The target is a YCII-related domain-containing protein from Demequina.

Target sequence: MSLYAIHYTYDERADERAALRPEHLAHFRALADAGKVPAIGRYGDDLHPGALIIVDVDSLDEATAIVTEDPYVRAGLVPEHGIREWPAFGAWPGRDFPA

Starting binder sequence: SLLAVLFRKLEELEKAESEEERKRLTRKIAIFYEAYERRKAAGEPVADEDFDEEAPKILEEKVKKVLQ

Computed backbone of the complex, before any changes:
């Protein structure tokens, strides 16, 4: 088991992302409920829209499947992504998944 | 809204001039339509409050032709 850092790059199609966001969130909510997503969020700046997703999974293949099954990725709304093993340590402050 | 995006993608598909663009649009339509079907079955909103009540039926007929 290891942590992986997943980086999404978004483009200007915010309307399509907004239309599909409930399904995107449902995908990651299910994984978070299973203990596989300790952190997820959109980058806070407006120059390079994207997201950081931290997953705690058994392999790079599992992290890759999480990305390929994301409705955003399936719909072609993520022009670029990266996955890097990130063997980090420490504690994360709790934040609730959005309603 | 999901309905609005689906109608727009169907218009883009009608105007597509290459096989690669048609394939890309069809895959995207399928994914958005999967979300449409799931929300409809769950009784969740698929459009904003300005939609024509006939629009879902028109969409479904158009998408089924595209995805067959």
């Amino acid at each position: 088991m290891s942590l992986y850092a997943i980086h999404y790059t978004y483009d200007e199609r915010a309307d399509e992302r907004a239309a599909l966001r409930p399904e995107h969130l449902a995908h990651f909510r299910a994984l978070a409920d299973a203990g596989k997503v300790p952190a997820i969020g959109r980058y806070g700046d407006d120059l390079h829209p994207g997201a950081l997703i931290i997953v705690d999974v058994d392999s790079l293949d599992e992290a890759t499947a999480i990305v390929t099954e994301d409705p955003y990725v399936r719909a072609g709304l993520v022009p670029e992504h990266g996955i890097r093993e990130w063997p980090a340590f420490g504690a994360w402050p709790g934040r609730d998944f959005p309603a | 809204s999901l309905l609005a995006v689906l109608f727009r993608k169907l218009e883009e598909l009608e105007k597509a001039e290459s096989e690669e663009e048609r394939k890309r649009l069809t895959r995207k339509i399928a994914i958005f339509y999967e979300a449409y079907e799931r929300r409809k079955a769950a009784g969740e909103p698929v459009a904003d409050e300005d939609f024509d009540e006939e629009a879902p039926k028109i969409l479904e007929e158009k998408v089924k032709k595209v995805l067959q």

Every structure and binding outcome here is computed, and none has been measured.

The first step, S1Y, gives a variant predicted to bind less tightly than the starting design. The binder's N-terminal Ser1 only grazes target Ala19, whereas tyrosine rests against both Ala18 and Ala19. The added contact does not explain the decline, and the starting design remains the incumbent.

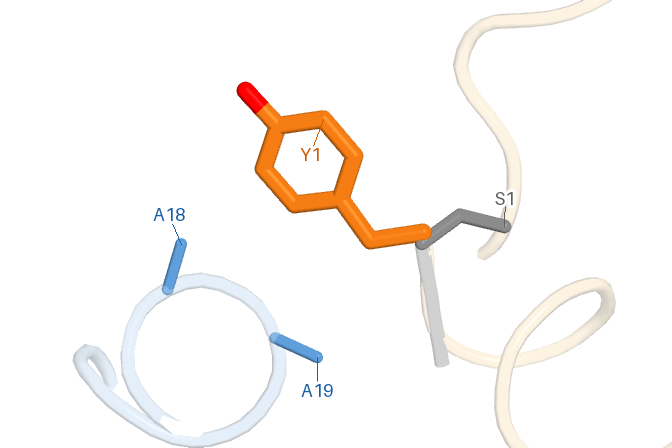
S1Y beside target Ala18 and Ala19, with the old side chain in gray, the new one in orange and target residues in blue. Only one of the repeated predictions is pictured each time, with dashes for its possible hydrogen bonds; the text follows the consensus of the predictions, so the two can differ.

The next step, E34R+R39E, is computed to be detrimental. Binder Glu34 forms a salt bridge with target Arg74, and arginine replaces that attraction with neighboring positive charges. Binder Arg39 pairs with target Glu23 and hydrogen-bonds to the backbone of Ala19, while glutamate merely brushes Pro22. Either charge reversal could account for the loss, and neither is kept.

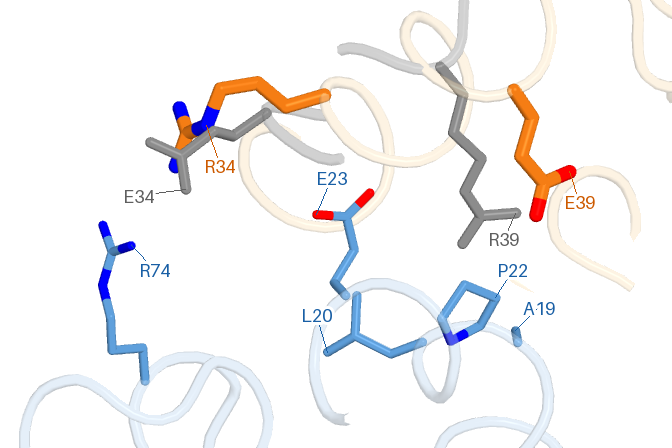
E34R+R39E with target Ala19, Leu20, Pro22, Glu23 and Arg74.

Introduced into the binder's second helix, A35Y improves predicted affinity. Alanine contacts only target Glu23, but tyrosine also reaches Leu20 and Pro71 and hydrogen-bonds to Arg74. A large ring with a polar tip seems well suited to this mixed surface, enough to outweigh the loss of salt bridges from binder Arg8 to target Glu16 and binder Arg38 to target Glu23. This variant becomes the incumbent.

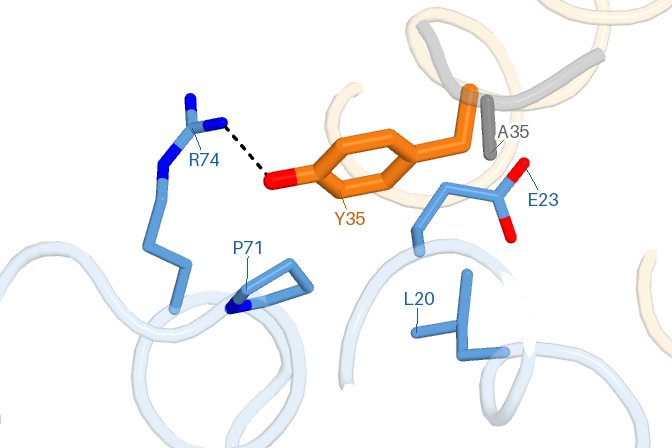
A35Y with target Leu20, Glu23, Pro71 and Arg74.

The Y35N variant is expected to bind far less tightly than the incumbent. Asparagine still meets target Leu20 and Glu23, but loses Pro71 and the hydrogen bond to Arg74. Polarity apparently cannot substitute for the ring's reach and surface, so the binder keeps Tyr35.

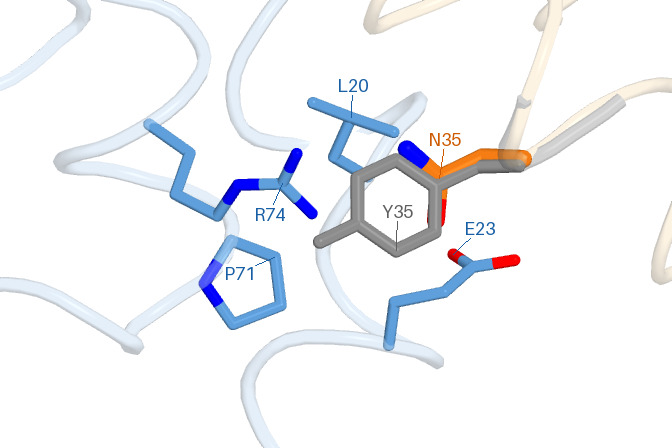
Y35N with target Leu20, Glu23, Pro71 and Arg74.

The verdict on F32T+Y35A is strongly detrimental, with no reliable complex predicted. The edits remove binder Phe32, which lies against target Glu16, Leu20 and Ala75, along with the ring of Tyr35. Since the starting design docks with Ala35 and differs from this variant only at position 32, the small, polar threonine probably explains the failure to dock. Both aromatics stay.

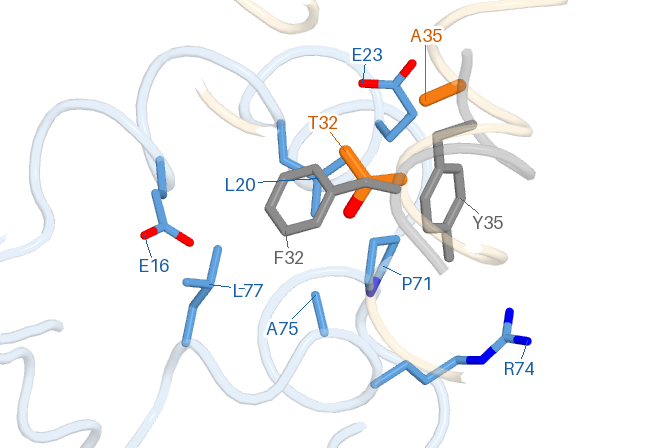
F32T+Y35A with target Glu16, Leu20, Glu23, Pro71, Arg74, Ala75 and Leu77.

With R8K+K28E, modelled affinity improves. In the first helix, binder Lys8 bridges to target Asp15 and Glu16, where arginine reached only Asp15. In the second, binder Lys28 paired with target Glu16 but sat near the positive Arg13; glutamate reverses this, pairing with Arg13 while lying near Glu16. The new charge arrangement may fit better overall, though the edits' shares cannot be separated. Both are carried forward.

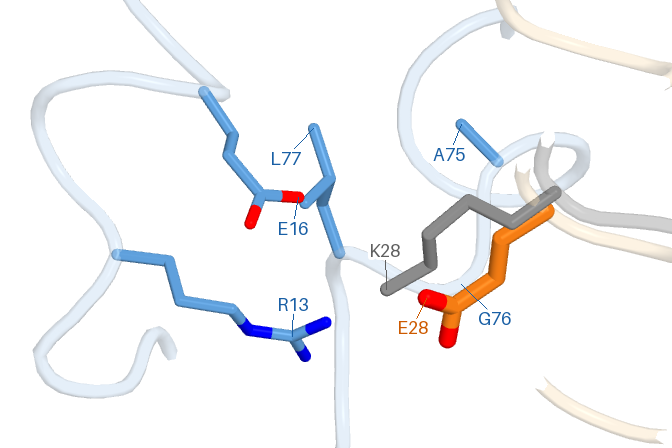
K28E with target Arg13, Glu16, Ala75, Gly76 and Leu77.

Tried on this new incumbent, Y35N is predicted to bind much less tightly. Asparagine now touches only target Leu20, giving up tyrosine's contacts with Glu23, Pro71 and Arg74. The preference for tyrosine thus holds in both backgrounds, and Tyr35 stays.

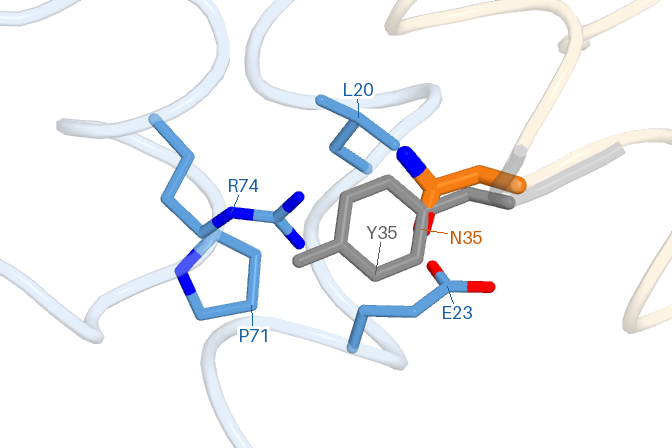
Y35N with target Leu20, Glu23, Pro71 and Arg74.

L2R is computed to be highly detrimental and is dropped. Binder Leu2 makes a nonpolar contact with target Ala19, whereas arginine hydrogen-bonds to that residue's backbone and pairs with Glu23. These are also the partners of binder Arg39, so the two arginines may compete. Binder Lys8 meanwhile loses its bridge to target Glu16. A new salt bridge is evidently no guarantee of a better design.

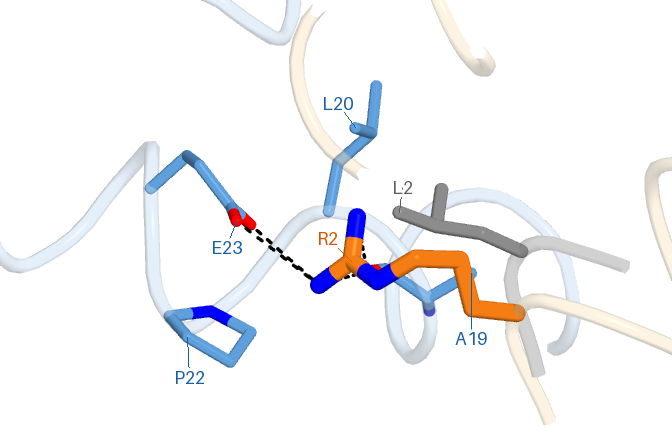
L2R with target Ala19, Leu20, Pro22 and Glu23.

Introducing I31L severely compromises predicted affinity. Binder Ile31 sits against target Arg74 and Ala75, while leucine retains only Arg74. The two side chains are the same size, so shape is the likely cause: branching close to the backbone may put nonpolar surface where Ala75 can meet it. The incumbent stands.

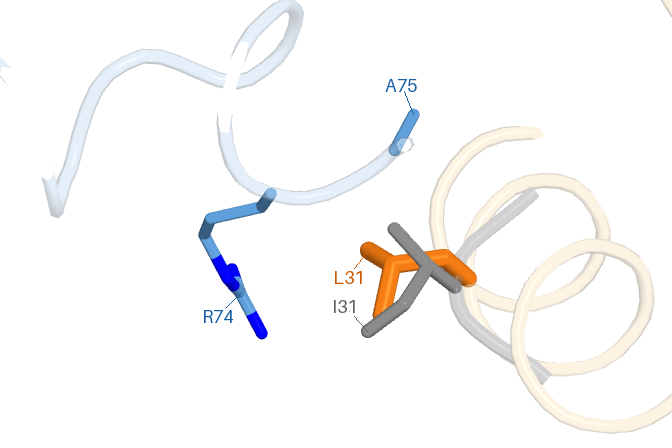
I31L with target Arg74 and Ala75.

The P56A variant is expected to bind about as tightly as the incumbent. This position is in the binder's third helix, and neither residue makes lasting contact with the target. Although alanine generally suits a helix better than proline does, no benefit shows here and the edit is not kept.

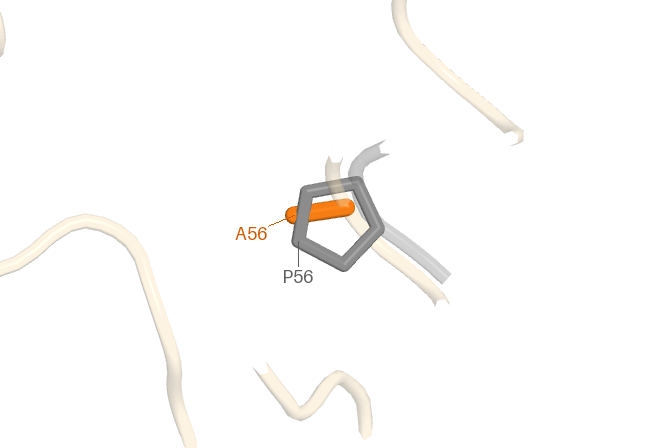
P56A, with no target residue near enough to be drawn.

K8N is inconsequential in the predictions. Binder Lys8 forms salt bridges with target Asp15 and Glu16, and the shorter, neutral asparagine has no consistent partner. Those bridges therefore seem to add little, perhaps because water solvates the charges about as well. The incumbent keeps its lysine.

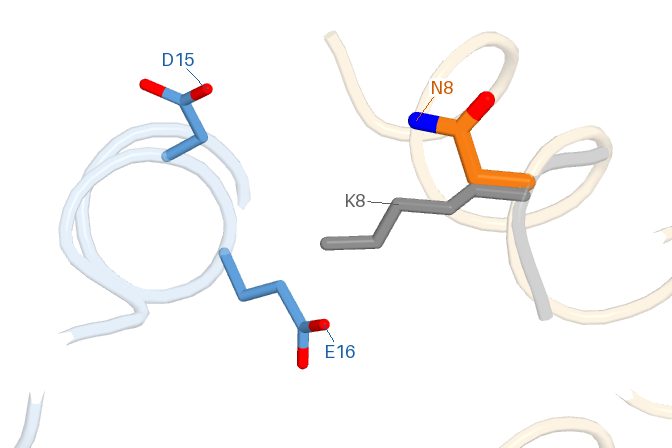
K8N with target Asp15 and Glu16.

Introduced together, I31V+F51Y improve computed affinity. Binder Val31 preserves isoleucine's contacts with target Arg74 and Ala75, consistent with a preference for branching near the backbone. Position 51 lies in a binder loop and does not engage the target steadily as either phenylalanine or tyrosine. Binder Lys8 also settles against target Glu16, but the contacts do not reveal which edit helps. Both join the incumbent.

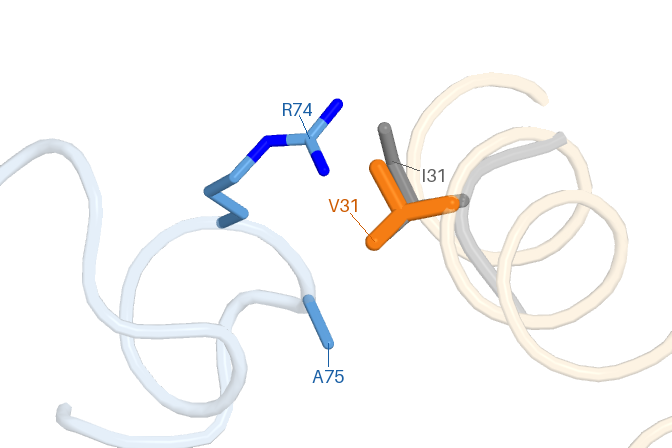
I31V with target Arg74 and Ala75.

The K8M+E28D variant is predicted to bind less tightly and is set aside. Binder Met8 still leans on target Glu16 but cannot form lysine's salt bridges. Binder Asp28 keeps glutamate's charge yet loses the bridge to target Arg13, only skimming Ala75. Given that K8N is tolerated, the shorter acid is the likelier cause, though this step does not isolate it.

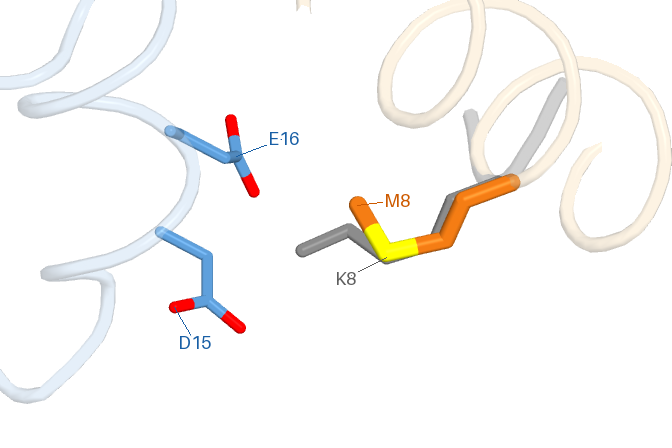
K8M with target Asp15 and Glu16.

The computed verdict on S1D is beneficial. Like serine, binder Asp1 hardly meets target Ala19, and the only contact gained is between binder Phe32 and target Glu16. Aspartate may stabilize the start of the first helix, where negative charge is generally favorable, but its own contacts do not explain the gain. The edit is carried forward.

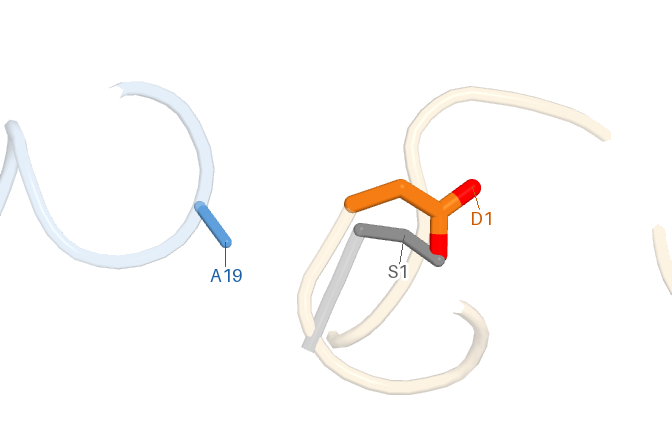
S1D with target Ala19.

With R38E+R39K, predicted affinity is badly compromised and the binder has no dependable docked position. In the incumbent, Arg38 lies near target Arg74, so glutamate might seem a better match. Binder Arg39, however, holds target Glu23 and the Ala19 backbone, and lysine may be unable to reproduce that arrangement despite its charge. Neither edit can be blamed alone, and both are discarded.

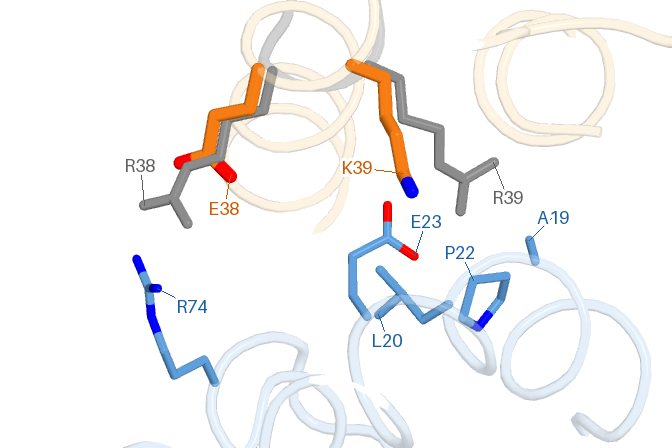
R38E+R39K with target Ala19, Leu20, Pro22, Glu23 and Arg74.

The F32I variant is expected to bind far more weakly than the incumbent. Binder Phe32 spans target Glu16, Leu20, Ala75 and Leu77, and isoleucine reaches only Ala75. Being hydrophobic appears insufficient here without the breadth of the ring, so phenylalanine stays.

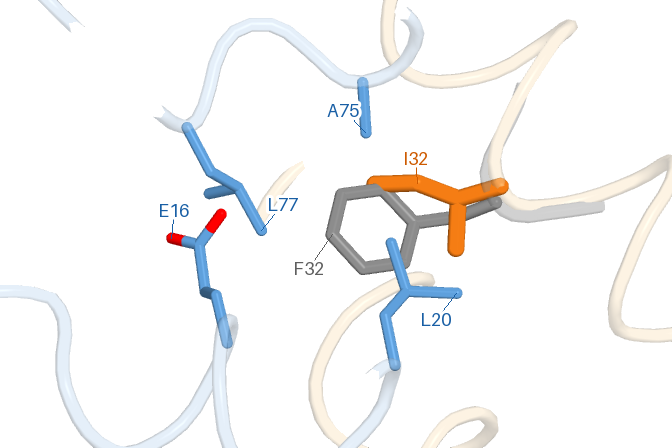
F32I with target Glu16, Leu20, Ala75 and Leu77.

F32V is computed to be strongly detrimental, and the model cannot place the binder with confidence. Valine is smaller still and presumably leaves much of the patch around target Leu20 and Leu77 uncovered. This agrees with the threonine and isoleucine variants, and the incumbent is unchanged.

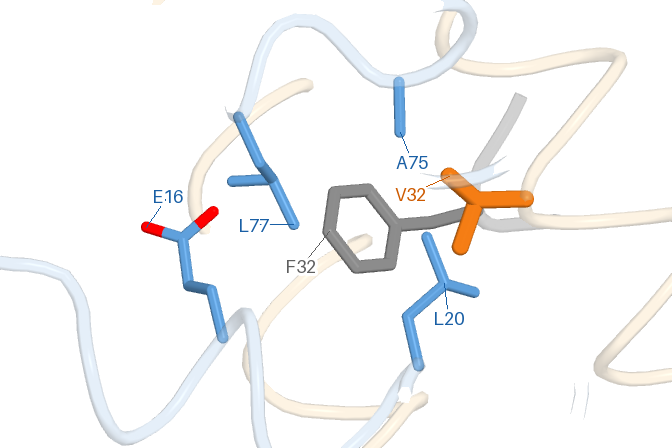
F32V with target Glu16, Leu20, Ala75 and Leu77.

Introducing R39F greatly compromises modelled affinity. Phenylalanine lies against target Glu23 but can offer neither arginine's salt bridge nor its hydrogen bond to the Ala19 backbone. This site seems to need a charged hydrogen-bond donor more than it needs bulk, so the binder keeps Arg39.

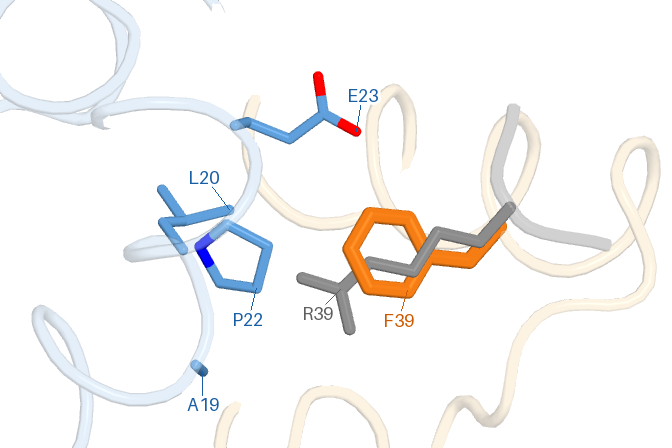
R39F with target Ala19, Leu20, Pro22 and Glu23.

The best design overall carries S1D+R8K+K28E+I31V+A35Y+F51Y. Its interface is modelled with confidence, and it is predicted to bind far better than the starting design.

Final binder sequence: DLLAVLFKKLEELEKAESEEERKRLTREIAVFYEYYERRKAAGEPVADEDYDEEAPKILEEKVKKVLQ

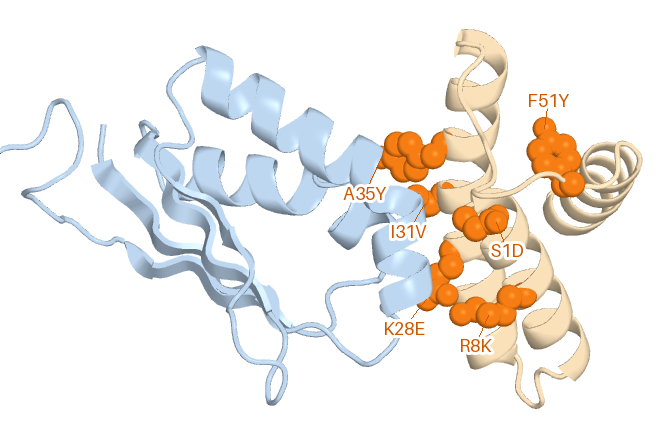
The whole final complex, with the target in pale blue, the binder in pale orange and side chains that differ from the start as orange spheres.

For this target, the predictions favor an interface built on the binder's second helix, with two aromatics sharing target Leu20. Binder Phe32 extends from there to Glu16, Ala75 and Leu77, while binder Tyr35 covers Glu23 and Pro71 and hydrogen-bonds to Arg74. Beside them, binder position 31 suits valine or isoleucine against target Arg74 and Ala75.

Around this core, the predictions favor binder Arg39 for target Glu23 and the Ala19 backbone. Glutamates at binder positions 28 and 34 complement target Arg13 and Arg74, though the evidence for them comes from paired edits. The binder does better with aspartate at position 1 and leucine at 2, while Lys8 and Pro56 appear replaceable.

The changes to avoid are smaller side chains at binder positions 32 and 35, leucine at 31, replacement of Arg39, tyrosine at 1 and arginine at 2.